# Edits to a minibinder against pyridoxine/pyridoxamine 5'-phosphate oxidase

The target was pyridoxine/pyridoxamine 5'-phosphate oxidase from Jannaschia sp.

Target sequence: MSERSGIFAGDDPFVLARAWLAEAEASEPNDPNAIALSTVDADGLPNARMVLLKEIESHGAGQGGFVFYTNYGSAKGQEIAQAGKAAFVCHWKSLHRQIRVRGLTETEDGPQADAYYASRSLKSRLGAWASDQSKPLSSRGALMADVARVTAEQGTNPKRPPFWGGVRITPLEIEFWADGAFRLHDRFQWRRGSVDDPWEVQRLNP

Starting binder sequence: SSEEERAASEARAIILLRGMADRVRQILELGEKDARGEATDEDMALAERLLEELYSLIDQYDANEAAN

Predicted structure:
């Protein structure tokens, strides 16, 4: 029987992704939640960078999302807002595993983002305010002055900046990949036509 | 006593806040000097040290408030 078993088992891809991340937390030297986030610009040119995944949401019945936090005015933020879609890969060398996600995006700029912001150190919270740099960096002196200005303006109990918040990726595709014997990698793709459709799962060729 | 502990924490907070304000003021002054094209290499080195001190004071303030 070619059914999913072991590390691929289960009926909910968000529960499975959480389980894989939990294993990675025990084996990765650092940042098991690091993802290579892929975006496209207005001309369709791909872009990519590392971000830290902050939440894998699971709402039951195969619904959920992947959340990270960013400056909405950054290149990634602007590209996501314009395209309404993104992808990522999470690679765990220690486990020889990957998760790949392709999906639709929306902002998370409400109470959940406020709560996450409030949980951060004061330095990180002030850093989010200082990250409003959609213009070219003019000098190290200007950067240092901006940090000092933000500290003076925001004080010791800053509220979340309106330009800083969460992005949720609601997947249309999730692939679970693991290294197999003799380079016969195991790949299971979860796909749906829309966020309201049930998942269809199939094994892909190595 | 817990009254003495609270008073000590508040005294530490005041010292830290004054230290933060002092560093902020000096960095902003050096930034204005830099914007006028008048900052020396020594001024910029000082601004870097002041910023490191400001970050350290912020961390200390954060830790002091978390202990309450």
């Amino acid at each position: 029987m070619s059914e999913r078993s072991g590390i691929f088992a289960g009926d909910d891809p968000f529960v499975l992704a959480r389980a894989w991340l939990a294993e990675a937390e025990a084996s990765e030297p650092n940042d098991p939640n690091a993802i290579a986030l892929s975006t496209v610009d207005a001309d369709g040119l791909p872009n990519a960078r590392m971000v830290l995944l902050k939440e894998i949401e699971s709402h039951g019945a195969g619904q959920g999302g992947f959340v990270f936090y960013t400056n909405y005015g950054s290149a990634k933020g602007q590209e996501i807002a314009q395209a309404g879609k993104a992808a990522f890969v999470c690679h765990w060398k220690s486990l020889h595993r990957q998760i790949r996600v392709r999906g639709l995006t929306e902002t998370e700029d409400g109470p959940q983002a406020d709560a996450y912001y409030a949980s951060r150190s004061l330095k990180s919270r002030l850093g989010a305010w200082a990250s409003d740099q959609s213009k070219p960096l003019s000098s190290r002196g200007a950067l240092m002055a901006d940090v000092a200005r933000v500290t003076a303006e925001q004080g010791t109990n800053p509220k979340r900046p309106p330009f800083w918040g969460g992005v949720r990726i609601t997947p249309l595709e999730i692939e679970f990949w693991a290294d197999g014997a003799f380079r016969l990698h195991d790949r299971f793709q979860w796909r749906r036509g829309s966020v309201d459709d049930p998942w269809e799962v199939q094994r892909l060729n190595p | 006593s817990s009254e003495e502990e609270r008073a000590a924490s508040e005294a530490r907070a005041i010292i830290l806040l004054r230290g933060m304000a002092d560093r902020v003021r000096q960095i902003l002054e050096l930034g204005e000097k830099d914007a006028r094209g008048e900052a020396t290499d020594e001024d910029m080195a000082l601004a870097e040290r002041l910023l490191e001190e400001l970050y350290s004071l912020i961390d200390q303030y954060d830790a002091n408030e978390a202990a309450n």

All structures and binding effects here were computed rather than measured, and may be mistaken.

Round 1. S to T at position 2 was likely neutral for binding the target, relative to the starting design. This residue sat at the beginning of the binder's first helix, where neither serine nor threonine kept up any contact with the target, so the added methyl group presumably had nothing to act on. The starting design remained the parent, the best design so far and the base for the next edit.

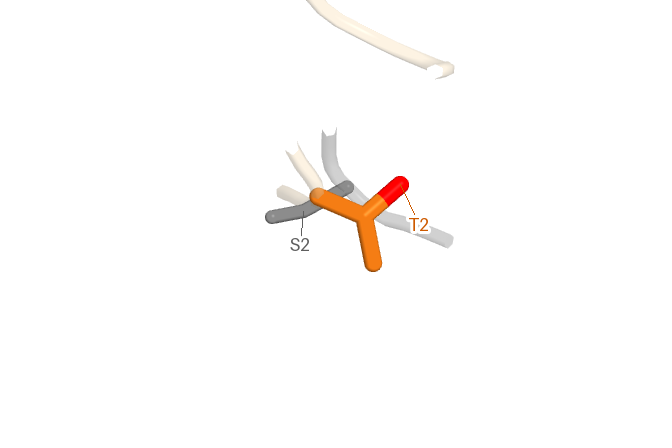
S to T at position 2, with the old side chain gray and the new one orange; target residues, blue in close-ups, were too distant to draw here. Here and below, any dashes link polar atoms that lie close in one sampled model; some don't hold up in repeat predictions, and the text doesn't count them.

Round 2. After I to H at position 58, the modelled interface was much less stable than the parent's. The isoleucine, in the binder's second helix, had rested against target L122 and K123, whereas the histidine variant could not be placed reliably on the target. A flat, polar ring was probably a poor match for a surface made of leucine and the hydrocarbon stem of lysine. The edit was dropped.

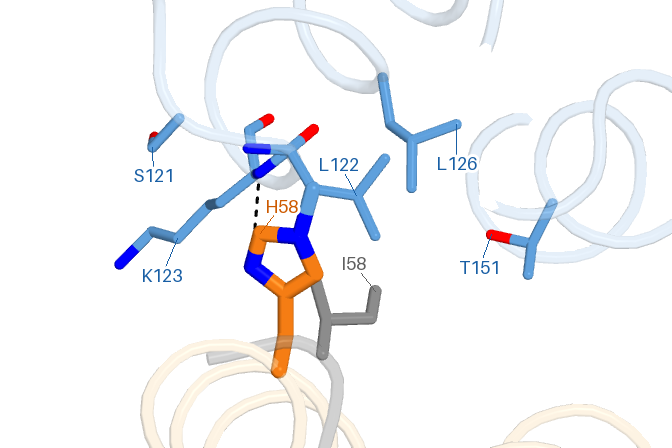
I to H at position 58, with target S121, L122, K123, L126 and T151.

Round 3. Y to W at position 61 moved predicted binding upward from the parent. Near the end of the second helix, tyrosine had lain against target L122 and T156, and tryptophan kept the same partners. The contacts alone therefore did not explain the gain, although the broader indole ring may have covered those residues more fully. The W61 design became the parent.

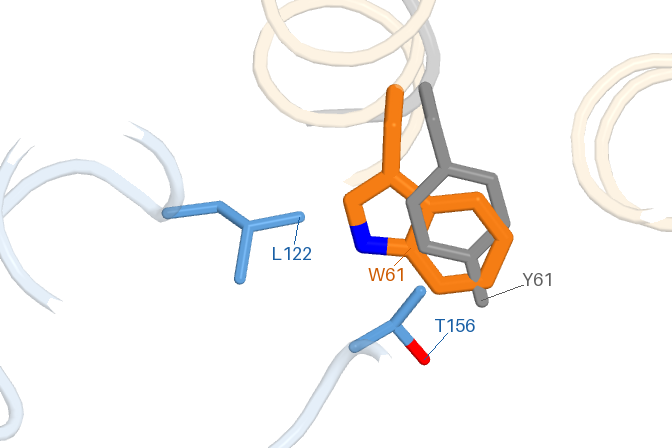
Y to W at position 61, with target L122 and T156.

Round 4. The variant with A to M at position 47 behaved in the predictions as a better binder than the parent. From the second helix, alanine had reached only target M144, while methionine also met G141 and A145. Glycine and alanine leave room on the face of a helix, and the long, flexible, nonpolar side chain plausibly filled it. Binder V24 lost a contact that it had made with target A152 in the parent. M47 was carried forward alongside W61.

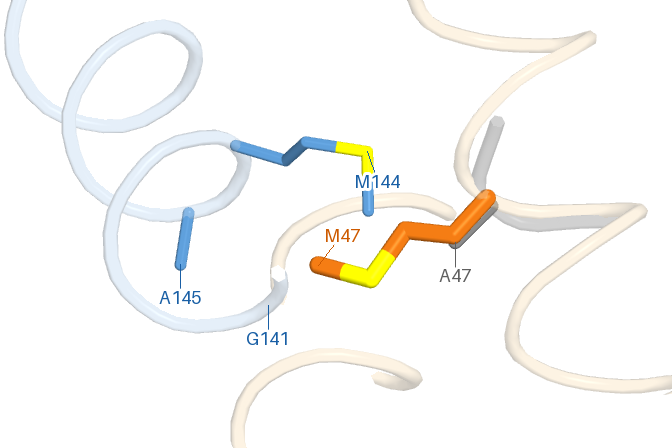
A to M at position 47, with target G141, M144 and A145.

Round 5. With D to N at position 62, the variant was expected to bind far more weakly than the parent. The aspartate, late in the second helix, had sat against target S121 and L122 and formed a hydrogen bond to the L122 backbone. No dependable bound arrangement emerged for asparagine. As the two side chains are nearly the same shape, the loss of negative charge was a likely cause: a carboxylate suits the exposed backbone NH groups at the start of a helix, where L122 lay. The parent kept D62.

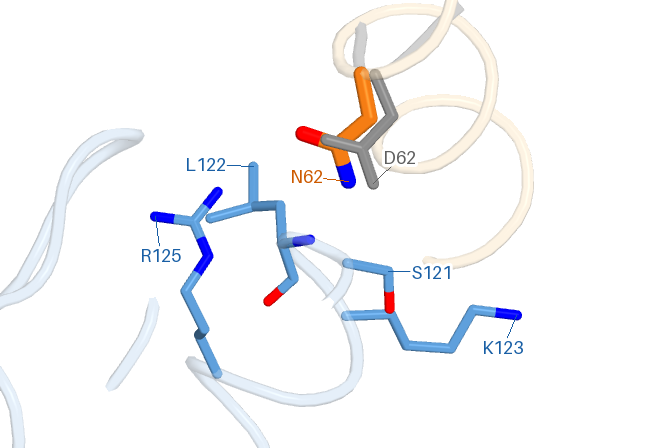
D to N at position 62, overlaid on the parent's pose, with target S121, L122, K123 and R125.

Round 6. Y to Q at position 55 was predicted to make the binder bind much worse than the parent. Midway along the second helix, the tyrosine had leaned on target K123 and V147; with glutamine, the binder's position on the target became uncertain. An aromatic ring offers a broad face to a lysine stem and a valine, which a slimmer, polar amide probably could not supply. Y55 stayed.

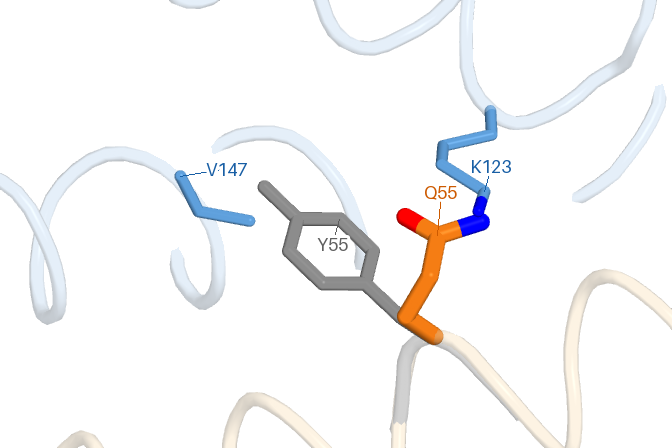
Y to Q at position 55, overlaid on the parent's pose, with target K123 and V147.

Round 7. I to S at position 27 was likely very detrimental to binding, relative to the parent. This first-helix isoleucine had covered target A148, which serine only grazed. Binder V24 gained a contact with target A152, and binder L54 with target T151, without making up the loss. Because alanine projects so little from the target helix, the binder presumably had to supply the nonpolar bulk, and serine was too short and polar. The edit was discarded.

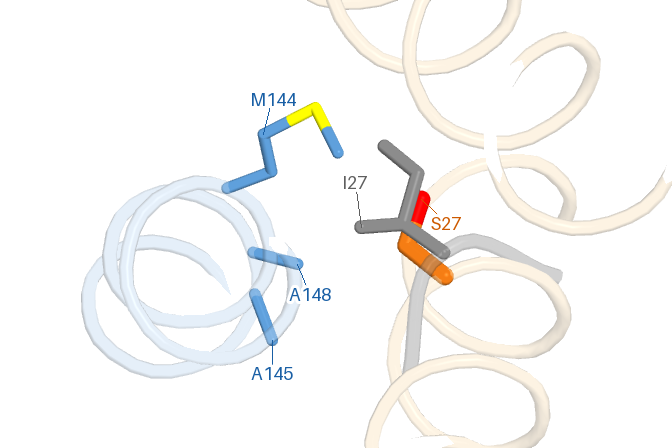
I to S at position 27, with target M144, A145 and A148.

Round 8. After I to M at position 58, the modelled interface was more stable than the parent's. Methionine kept isoleucine's contacts with target L122 and K123 and extended to L126 and T151, spanning both target helices at the site. Its longer, unbranched chain apparently reached further while staying nonpolar, unlike the histidine tried earlier. The gain came despite the loss of a salt bridge between binder D59 and target K123. M58 joined M47 and W61 in the new parent.

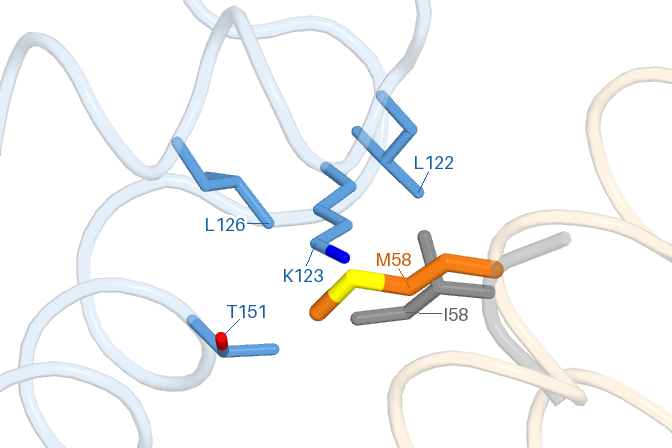
I to M at position 58, with target L122, K123, L126 and T151.

Round 9. D to V at position 62 sent predicted binding sharply downward from the parent. Valine still touched target L122, but gave up both the hydrogen bond to its backbone and the contact with target S121. Nearby, binder M58 came away from target K123, and binder W61 from target L122. Together with the asparagine result, this suggested that aspartate's charged hydrogen bond seated this end of the helix, and that nonpolar contact was no substitute. The parent was unchanged.

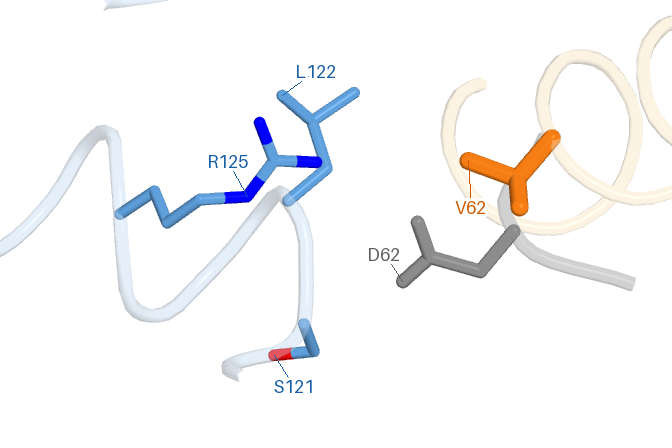
D to V at position 62, with target S121, L122 and R125.

Round 10. The variant with E to K at position 48 behaved in the predictions as roughly equivalent to the parent. The second-helix glutamate had formed a salt bridge with target R140 and lain against target M144; lysine lost the bridge and only brushed M144. Binder D41, however, formed its own salt bridge with R140, which may explain why reversing the charge beside an arginine was tolerated. With no clear gain, E48 was retained.

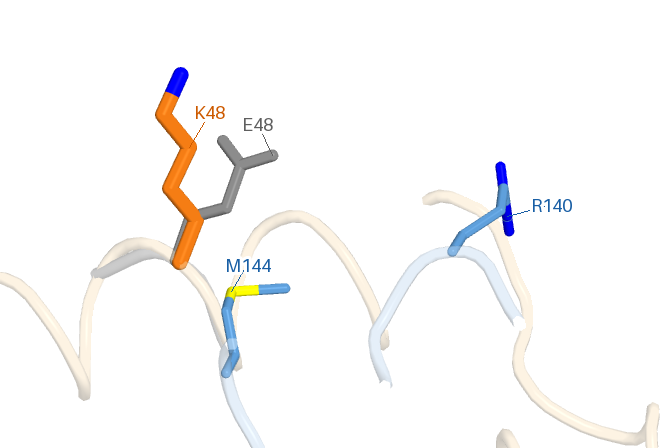
E to K at position 48, with target R140 and M144.

Round 11. With L to Y at position 17, binding was expected to be about on par with the parent. The leucine, in the first helix, had made only glancing contact with T156 in a target loop, and tyrosine did the same. At this fringe of the interface, the larger ring and its hydroxyl seemed to find neither a new partner nor an obstacle. The edit was not taken up.

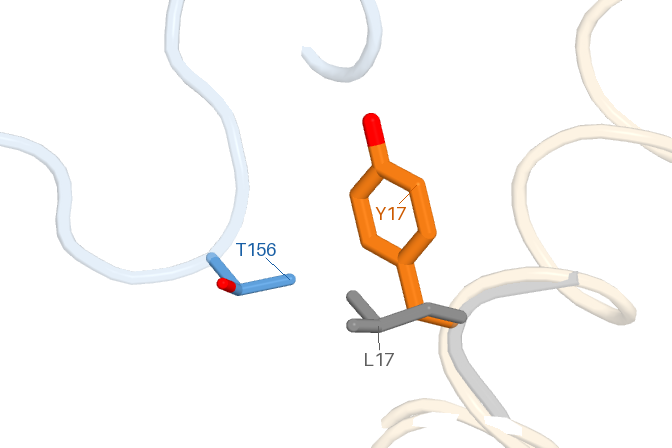
L to Y at position 17, with target T156.

Round 12. M to V at position 58 was predicted to leave the binder binding far worse than the parent. Valine held on to target L122 and K123 but fell short of L126 and T151. The salt bridge between binder D59 and target K123 returned without rescuing the design. The results for valine, isoleucine, methionine and histidine suggested that this position rewarded nonpolar reach, and that such reach mattered more than the neighboring charge pair. M58 stayed.

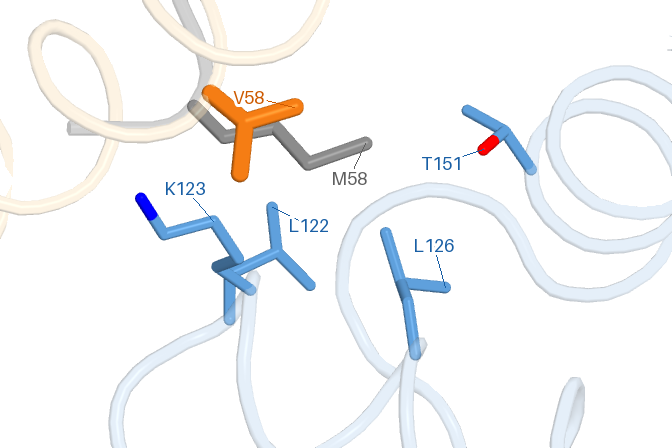
M to V at position 58, with target L122, K123, L126 and T151.

Round 13. M to G at position 20 was likely detrimental to binding, relative to the parent. This first-helix methionine had only skimmed target L122 and T156, and glycine made no lasting contact. Binder L17 settled against target T156, and binder V24 against target A152. Losing such light contacts did not readily explain the decline; glycine may also have loosened the helix or removed support from neighboring side chains. The parent kept M20.

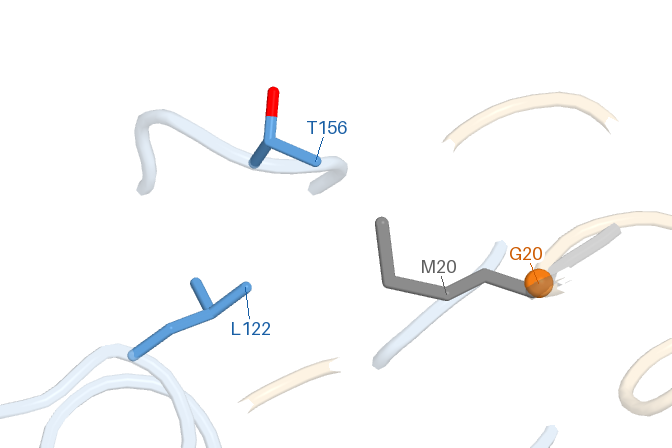
M to G at position 20, with target L122 and T156.

Round 14. After V to M at position 24, the modelled interface was less stable than the parent's. From the first helix, valine had fitted against target A148 and T151, and methionine kept those partners while adding A152. The contacts thus did not account for the outcome. Possibly the longer chain crowded a spot where the helices already lay close, or gave up too much flexibility for what it buried. V24 was retained.

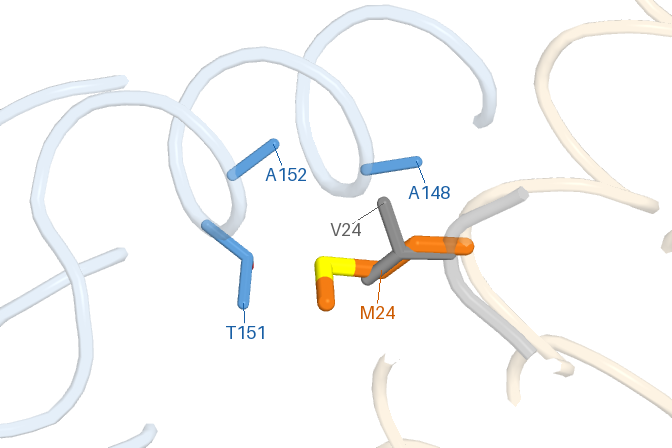
V to M at position 24, with target A148, T151 and A152.

Round 15. Y to D at position 55 moved predicted binding steeply downward from the parent. Where tyrosine had lain across target K123 and V147, the aspartate variant yielded no trustworthy placement on the target. A negative charge might seem a good partner for lysine, but this result and the glutamine one both pointed to the ring's broad nonpolar surface as the feature that mattered. The edit was dropped.

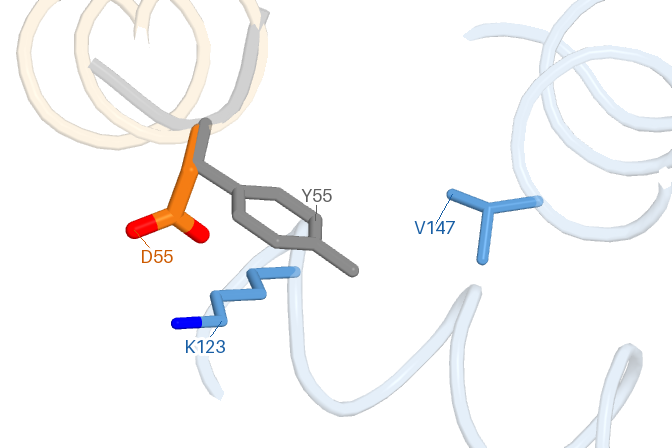
Y to D at position 55, overlaid on the parent's pose, with target K123 and V147.

The best design overall was the one made in round 8, which combined Y to W at position 61, A to M at position 47 and I to M at position 58. It was predicted to bind far better than the starting design, and its interface was modelled with confidence.

Final binder sequence: SSEEERAASEARAIILLRGMADRVRQILELGEKDARGEATDEDMALMERLLEELYSLMDQWDANEAAN

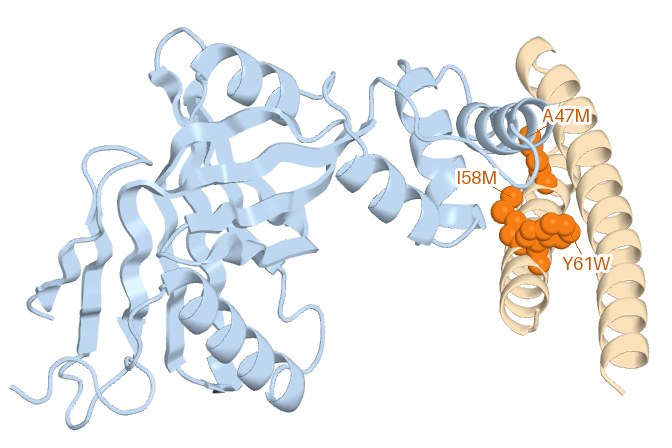
The whole final complex, with the target pale blue, the binder pale orange and the side chains that differ from the start as orange spheres.

Against this target, the predictions favored a mostly nonpolar binder face with large side chains along the second helix. They preferred methionine at position 47 over target G141, M144 and A145, methionine at 58 reaching target L126 and T151, tyrosine at 55 against target K123 and V147, and tryptophan at 61 against target L122 and T156. The key polar residue was aspartate at 62, hydrogen bonded to the target L122 backbone. On the first helix, they favored a compact valine at 24, a bulky nonpolar isoleucine at 27 and methionine over glycine at 20. Binder L28, L51 and D34 also met the target, but their importance went untested.

The predictions argued against small or polar replacements at 27, 55 and 58, against removing the carboxylate at 62, and against a longer side chain at 24. Salt bridges appeared more negotiable: the one from binder D59 could be traded for wider nonpolar contact, and the one from E48 was dispensable when D41 took over. The edits at positions 2 and 17, off the interface or at its rim, made little predicted difference.